Mutating a minibinder against BTG

The target was BTG from Parelaphostrongylus tenuis.

Target sequence: MYTELKELVNFLALYLLGIVPRRPASLFICQLANHLVHRFRGCQWDINNPKKDEQRRIVRLKVSGFTDQLITLAATEIGLSAEEILECLPDNIFLYINPGEVYYRAGEGSPPVPIWTGKAGVDPDLT

Starting binder sequence: SKDFFDKPLTEEEKKEIVEFIKEQIEEAKKTGKEVVIIMDAKNYDEEVVEELLEEIKEAKKKGARIVPFINPKNQ

Computed backbone of the complex, before any changes:
């Protein structure tokens, strides 16, 4: 879960480079990651069935004028303009996160584009 | 080939991010909510990383739910 989460938030953070100063961008990404982990804990994260609950984990960016509220919330919590953050991000993107994979679609019916693929269930080592 | 977390930080930026991480540790202790900490250990002094890891360890002993994500080696 956490490796996949890092890769998802890293993808979003790359759109902020050179536009949003590094400190507020870092804080935004940390705050967003914390909100997303709580959402994903409410889902079944099944390494043996990676697509299970995929629909509950989708992060939408500017899909028919809708963006995932956790993005707006994270921006507001650290004192950034949600509107300015949204202007940095791509339009009409569906972000998918499952065990061992992170990918996006540029439109719901579009082919998947990999962001990251790797081994599921590997957690970071603190020591 | 770009990774947001690989970009170098100024000393001022490092201090502010460390302070934010300490606030997240305190939040986890007070609320019992799970807190994810994401940092690239190579951007920080070893002593700072060791201090944060010790604070996380002590918070976990007191029942805090902290999931630290430190990726120093694997890409």
């Amino acid at each position: 879960m956490y490796t996949e989460l890092k890769e998802l938030v890293n993808f979003l953070a790359l759109y902020l480079l050179g536009i949003v100063p590094r400190r507020p961008a870092s804080l935004f990404i940390c705050q967003l990651a914390n909100h997303l982990v709580h959402r994903f804990r409410g889902c079944q994260w099944d390494i043996n069935n990676p697509k299970k609950d995929e629909q509950r984990r989708i992060v939408r960016l500017k899909v028919s004028g809708f963006t995932d509220q956790l993005i707006t919330l994270a921006a507001t919590e650290i004192g950034l303009s949600a509107e300015e953050i949204l202007e940095c991000l791509p339009d009409n993107i569906f972000l998918y996160i499952n065990p061992g994979e992170v990918y996006y679609r540029a439109g719901e019916g579009s082919p998947p584009v990999p962001i990251w693929t790797g081994k599921a269930g590997v957690d970071p080592d603190l020591t | 080939s770009k990774d947001f977390f690989d970009k170098p930080l100024t000393e001022e930026e490092k201090k502010e991010i460390v302070e934010f991480i300490k606030e997240q540790i305190e939040e986890a202790k007070k609320t019992g909510k799970e807190v994810v900490i994401i940092m690239d250990a190579k951007n920080y002094d070893e002593e700072v990383v060791e201090e944060l890891l010790e604070e996380i360890k002590e918070a976990k002993k007191k029942g805090a739910r902290i999931v630290p994500f430190i990726n120093p080696k694997n890409q």

All structures and binding outcomes described here were predicted by computation, not measured.

The first variant carried D3->S, in the binder's N-terminal loop, where the aspartate only grazed the target's K6, N10 and L14. In silico it performed about level with the starting design, which remained the reference, the running best on which each variant was built. The serine hydrogen bonded to target N10, and binder F20 gained contact with target Q31, but neither brought an evident benefit.

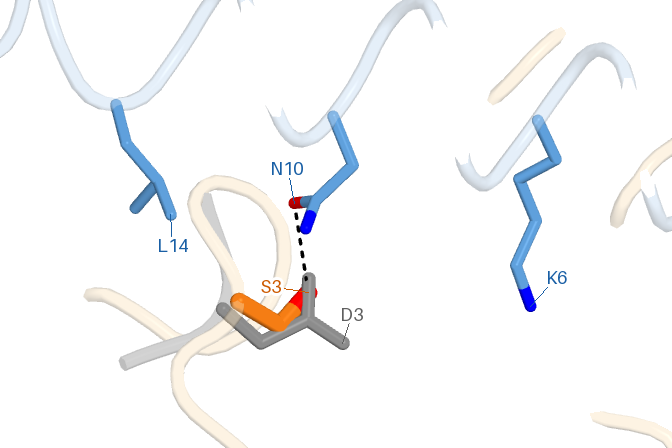
D3->S beside target K6, N10 and L14, with the old side chain in gray, the new one in orange and target residues in blue. Throughout, dashed lines are the polar contacts of just the one model drawn; the discussion ignores those that don't recur across predictions.

Next door, F4->Y changed a ring that lay against target A13, L17, R22, A25 and S26, while its backbone hydrogen bonded to N10 and R22. This variant outperformed the reference in silico and replaced it. The tyrosine kept most of that packing, reached L14, and added hydrogen bonds to both backbone and side chain of target R22 and S26. The site seemed to suit a ring with a polar tip, the hydroxyl finding partners at the edge of a greasy patch.

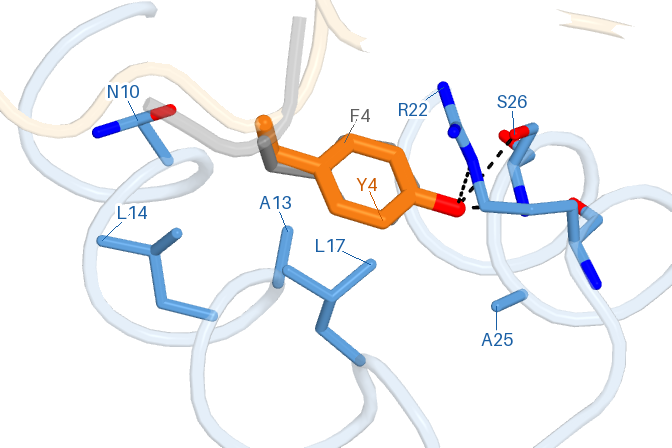
F4->Y among target N10, A13, L14, L17, R22, A25 and S26.

P8->W and E13->W were tried together. Both original residues met target R22, the loop proline through a backbone hydrogen bond and the first-helix glutamate through packing. The pair underperformed badly in silico and yielded no reliable binding pose. The bulky indoles may have crowded R22, or the loop may have needed proline's rigidity; the effects could not be separated.

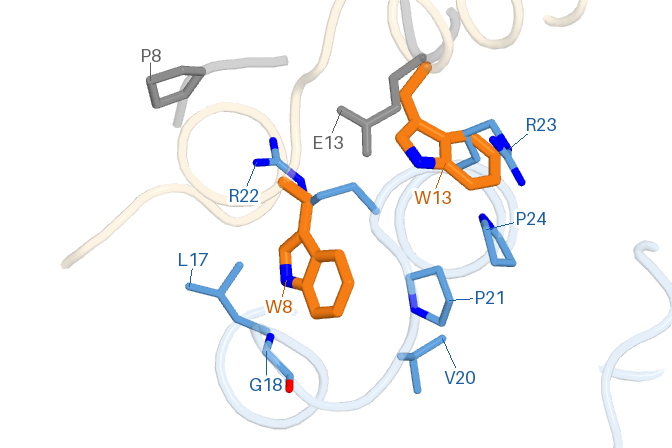
P8->W and E13->W laid onto the reference pose, near target L17, P21, R22 and R23.

K7->I replaced a loop lysine that rested on target L17 and hydrogen bonded through its backbone to R22. The variant roughly matched the reference in silico and was not kept. Isoleucine preserved those contacts and added packing on R22, but binder Y4 lost its hydrogen bonds to target S26 and to the R22 backbone. Gain and loss may have cancelled.

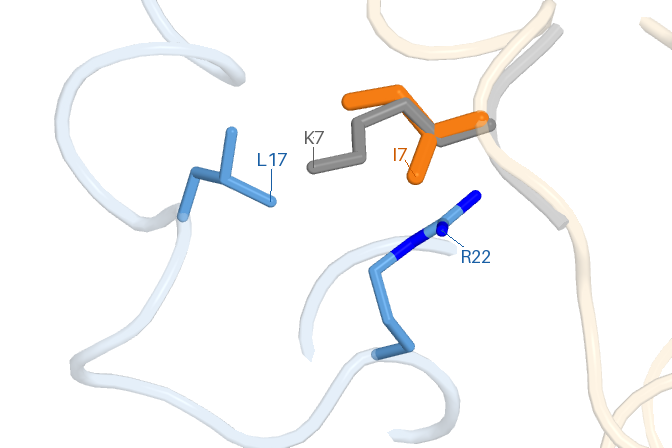
K7->I beside target L17 and R22.

The next variant combined Y4->F, removing the hydroxyl near target R22 and S26, with K60->I in the second helix, where the lysine touched target T127 and hydrogen bonded to its backbone. It underperformed by a wide margin in silico, and the complex could not be modelled with confidence. Each mutation removed a hydrogen-bonding group, so either might have been responsible.

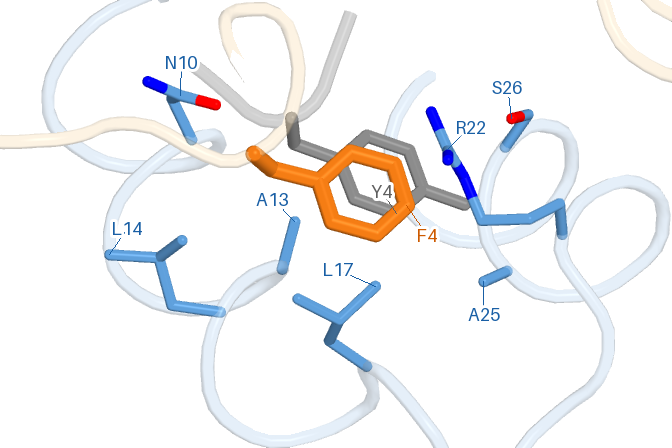
Y4->F with target A13, L14, L17, R22 and S26.

E55->L and K60->R both fell in the binder's second helix. The glutamate had no consistent target contact, and the lysine was the one reaching target T127. Together they outperformed the reference in silico, and both were carried forward. Neither new side chain held a steady contact, so the interface did not explain the gain. Leucine and arginine both favor helices, and an effect on the binder's own fold was one possibility.

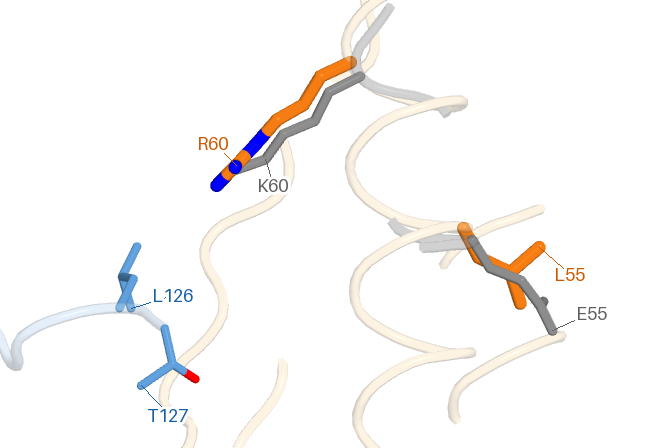
K60->R and E55->L, with target L126 and T127.

D3->Y was then paired with K7->R. In the current reference, binder D3 formed a salt bridge with target K6, while K7 still lay on L17 with its backbone bonded to R22. In silico the variant underperformed severely, leaving no trustworthy pose. Tyrosine could not supply the salt bridge and was much bulkier than the serine tolerated earlier, though the arginine could also have been at fault.

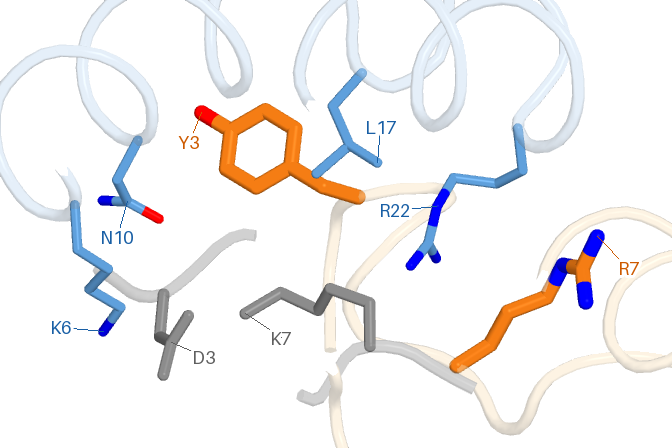
D3->Y and K7->R laid onto the reference pose, near target K6, N10, L17 and R22.

K7->I was tried again on the updated reference, changing the same lysine beside target L17 and R22. This time it underperformed in silico. As before, isoleucine added packing on R22 while binder Y4 lost its bonds to target S26 and the R22 backbone; binder V67 also picked up target L126. A side chain branched close to the backbone may have nudged the loop enough to misalign the tyrosine.

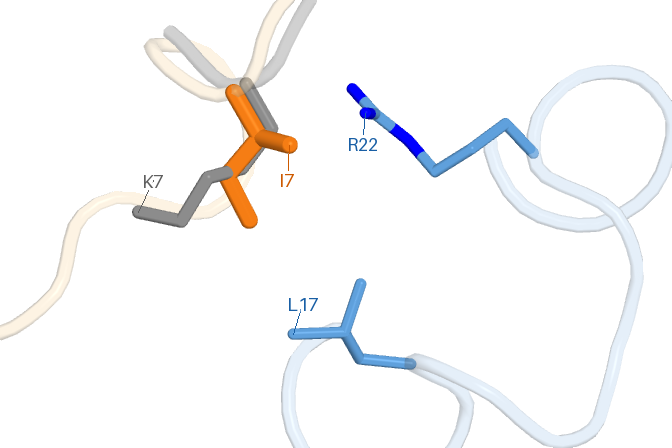
K7->I with target L17 and R22.

K2->M altered a residue near the binder's N-terminus whose only contact was a backbone hydrogen bond to target N10. The result underperformed the reference heavily in silico. Methionine kept that bond and packed on target L14, but binder Y4 lost its packing on target S26, and binder P68 left target L126. The new hydrophobic contact may have come at the expense of the fit elsewhere.

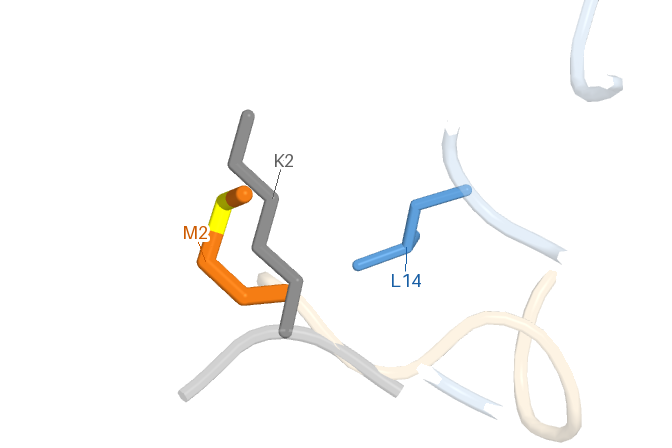
K2->M beside target L14.

F5->I changed the loop's other aromatic residue, which nestled against target K6, N10 and I29. This single mutation underperformed drastically in silico, and no dependable pose emerged. Isoleucine is just as hydrophobic in character but shorter and branched, which suggested that the site needed the reach and flat face of a ring.

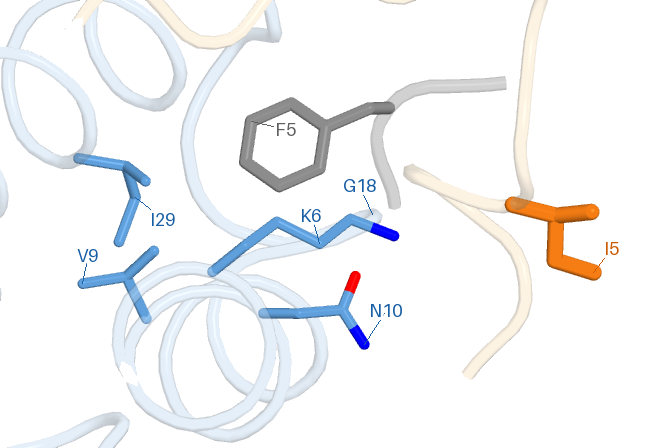
F5->I laid onto the reference pose, with target K6, V9, N10 and I29.

K7->W came with F69->L. The lysine bordered target L17 and R22, and the phenylalanine, on the binder's second strand, covered target Y2, T3, K6 and P124. The variant substantially underperformed in silico. Tryptophan added no new contact, and leucine held only Y2 and P124. Binder K2 also lost its bond to target N10, and binder Y4 loosened against target S26. Both a smaller strand residue and a disturbed loop were plausible causes.

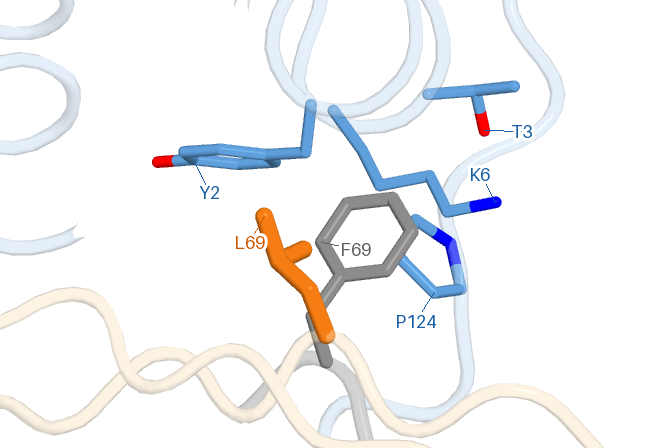
F69->L against target Y2, T3, K6 and P124.

R60->Q revisited the second helix, where the arginine had no persistent contact with the target. In silico, the variant underperformed the reference. Glutamine made no stable contact either, and target L126 exchanged binder P68 for V67 as a partner. Arginine was thus preferred here, perhaps for its charge, although direct contacts offered no clear reason.

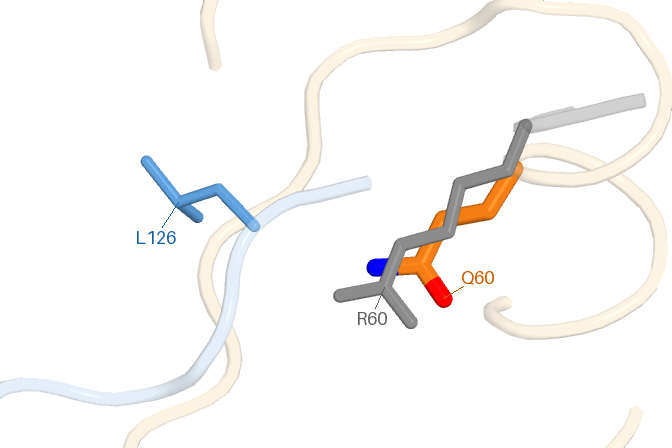
R60->Q near target L126.

Another variant joined K2->P to K7->I, replacing the lysine whose backbone bonded to target N10 and the lysine beside L17 and R22. It too underperformed in silico. Proline kept the N10 bond and touched target L14, and isoleucine again packed on R22, while binder Y4 lost L14 and its bonds to the backbone of target R22 and S26. Since K7->I had already been unfavorable alone, this said little about the proline.

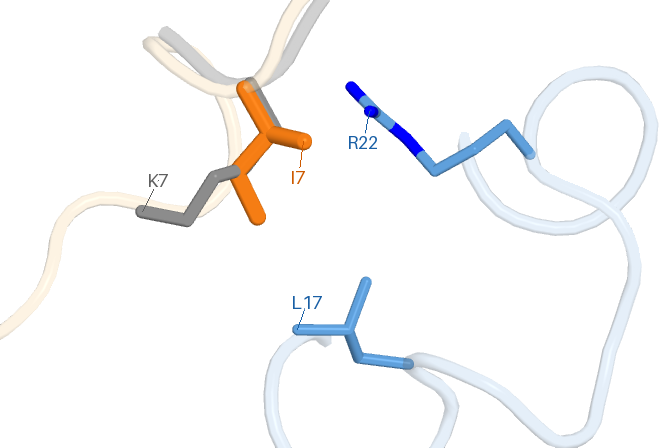
K7->I next to target L17 and R22.

Y4->F was then made by itself, taking away just the hydroxyl from the ring that packed between target A13, L14, L17, R22 and S26. The variant underperformed by a large margin in silico. Phenylalanine sat much as it had at the start, without the side-chain hydrogen bonds or the L14 contact. Elsewhere, binder K2 let go of target N10, E34 lost its packing on target Y2, and I38 lost target K6. The hydroxyl appeared to help seat the whole binder, and its loss could have accounted for the earlier result with K60->I.

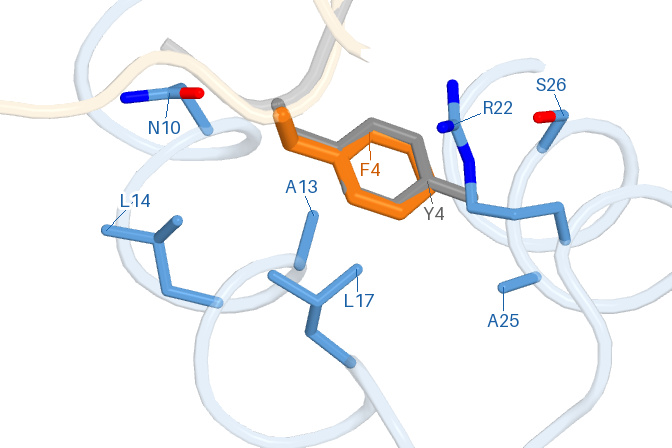
Y4->F among target N10, A13, L14, L17, R22, A25 and S26.

K7->I, at the lysine next to target L17 and R22, was also combined with A64->G, a loop position with no regular target contact. This pairing underperformed in silico. Glycine touched nothing consistently, and isoleucine's extra packing on R22 again coincided with lost hydrogen bonds from binder Y4. The pattern resembled K7->I alone, with no sign that glycine compensated.

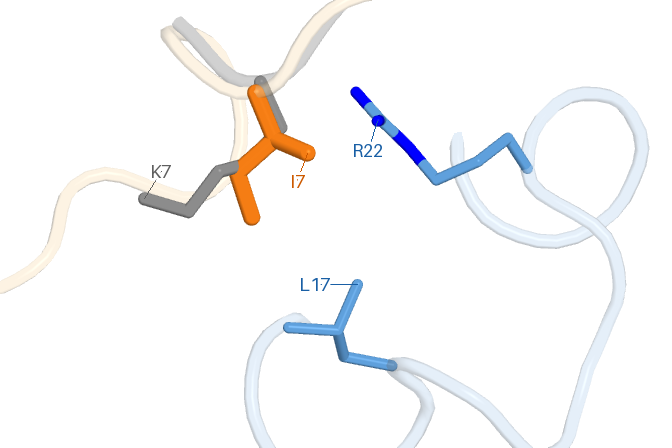
K7->I alongside target L17 and R22.

K2->P was next paired with D40->S. The lysine contributed its backbone bond to target N10, and the aspartate, on the binder's first strand, had no lasting contact. The variant outperformed the reference by a wide margin in silico and took its place with both mutations. Proline retained the N10 bond and packed on target L14, while serine stayed clear of the target. Methionine had also reached L14 and fared poorly, so that contact was an insufficient explanation. Proline may have stiffened the loop, or removing the aspartate's charge may have helped; neither mutation was tested alone.

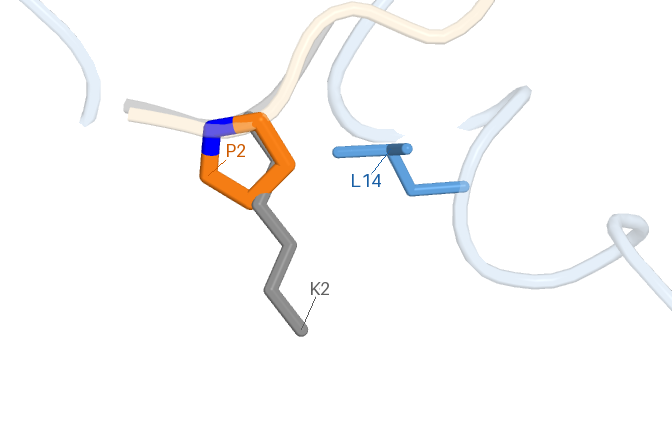
K2->P beside target L14.

R65->F changed a second-strand arginine that had sat near the like-charged target R41 in the starting design but now made no steady contact. In silico the variant was on a par with the reference, which was retained. The ring only brushed target Y2 and R41, and binder F5 lost its packing on target N10. The position seemed too peripheral for a hydrophobic group to gain much.

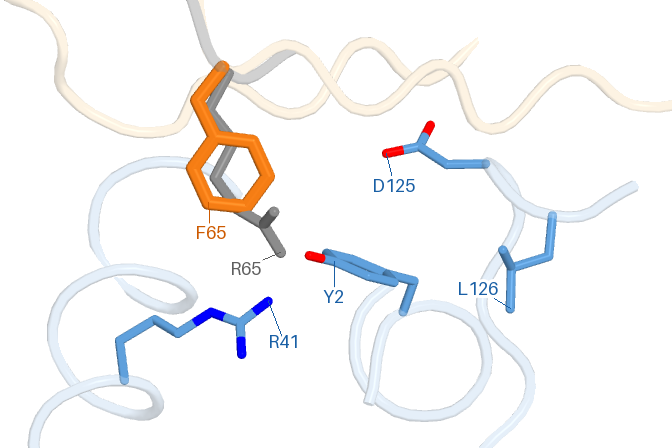
R65->F with target Y2, R41, D125 and L126.

Y4->Q and I38->W together changed the tyrosine bonded to target R22 and S26 and a first-strand isoleucine that leaned on target K6. The variant greatly underperformed in silico, and the binder shifted its pose. Glutamine touched only target L14, while tryptophan hydrogen bonded to N10 and packed on A13, S26 and I29, partly occupying the tyrosine's former site. Binder P2 lost target N10, and D3 and F5 both lost target K6. Losing the anchoring ring and adding bulk on the strand could each have driven the rearrangement.

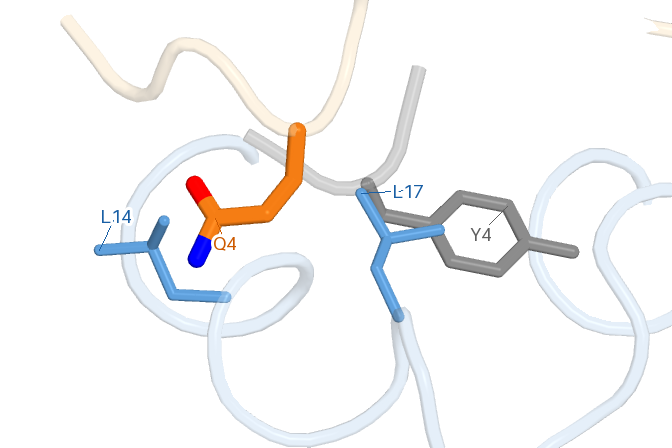
Y4->Q near target L14 and L17, with the old binder laid onto the new pose.

E34->D shortened a loop glutamate that packed against and hydrogen bonded to target Y2, formed a salt bridge with R41, and bonded through its backbone to H38. The variant underperformed in silico and was not adopted. Aspartate kept only the salt bridge, although binder F20 gained contact with target I78. Charge alone was apparently not enough, and the extra methylene probably let glutamate engage Y2 and R41 at once.

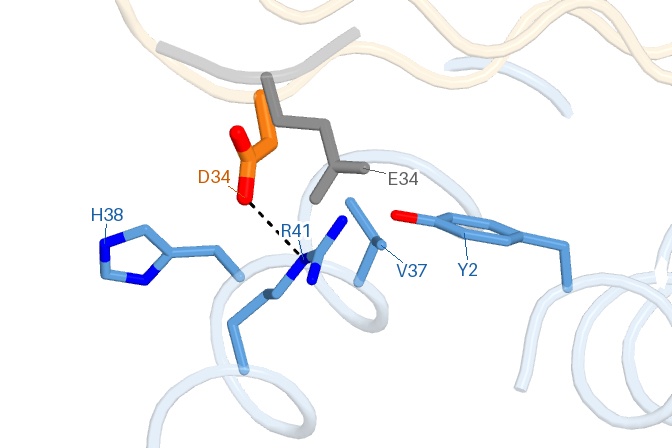
E34->D with target Y2, V37, H38 and R41.

The best design overall was the K2->P and D40->S variant, which also carried F4->Y, E55->L and K60->R. It far outperformed the starting design in silico, with a confidently predicted interface.

Final binder sequence: SPDYFDKPLTEEEKKEIVEFIKEQIEEAKKTGKEVVIIMSAKNYDEEVVEELLELIKEARKKGARIVPFINPKNQ

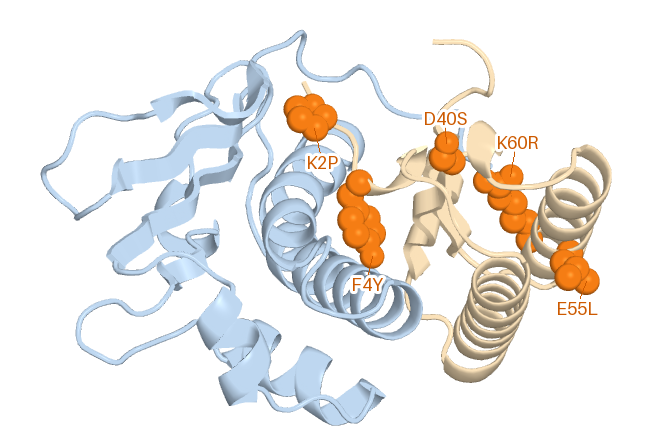
The final complex, with the target in pale blue, the binder in pale orange and the side chains that differ from the start as orange spheres.

Against this target, the predictions favored an N-terminal binder loop anchored by aromatic residues. Position 4 called for tyrosine, with its ring on target A13, L14 and L17 and its hydroxyl at R22 and S26. Position 5 preferred phenylalanine against target K6, N10 and I29. Around them, the loop's backbone bonded to target N10 and R22, and D3 paired with target K6. Farther along, position 34 favored glutamate's length and charge between target Y2 and R41.

The modelled interface also rested on binder E16 pairing with target R23, and on hydrophobic packing by binder I17, F20, V36, I38, V67 and F69, none of which was mutated alone. Proline 2 with serine 40, and leucine 55 with arginine 60, were favored as pairs, for reasons the contacts left open.

The predictions argued against removing the position 4 hydroxyl, replacing F5 with isoleucine, shortening E34, or placing methionine at 2, isoleucine at 7 or glutamine at 60. Every variant that introduced tryptophan also fared much worse, though always alongside a second mutation. Above all, added hydrophobic contact brought no predicted benefit when it disturbed the seating of Y4.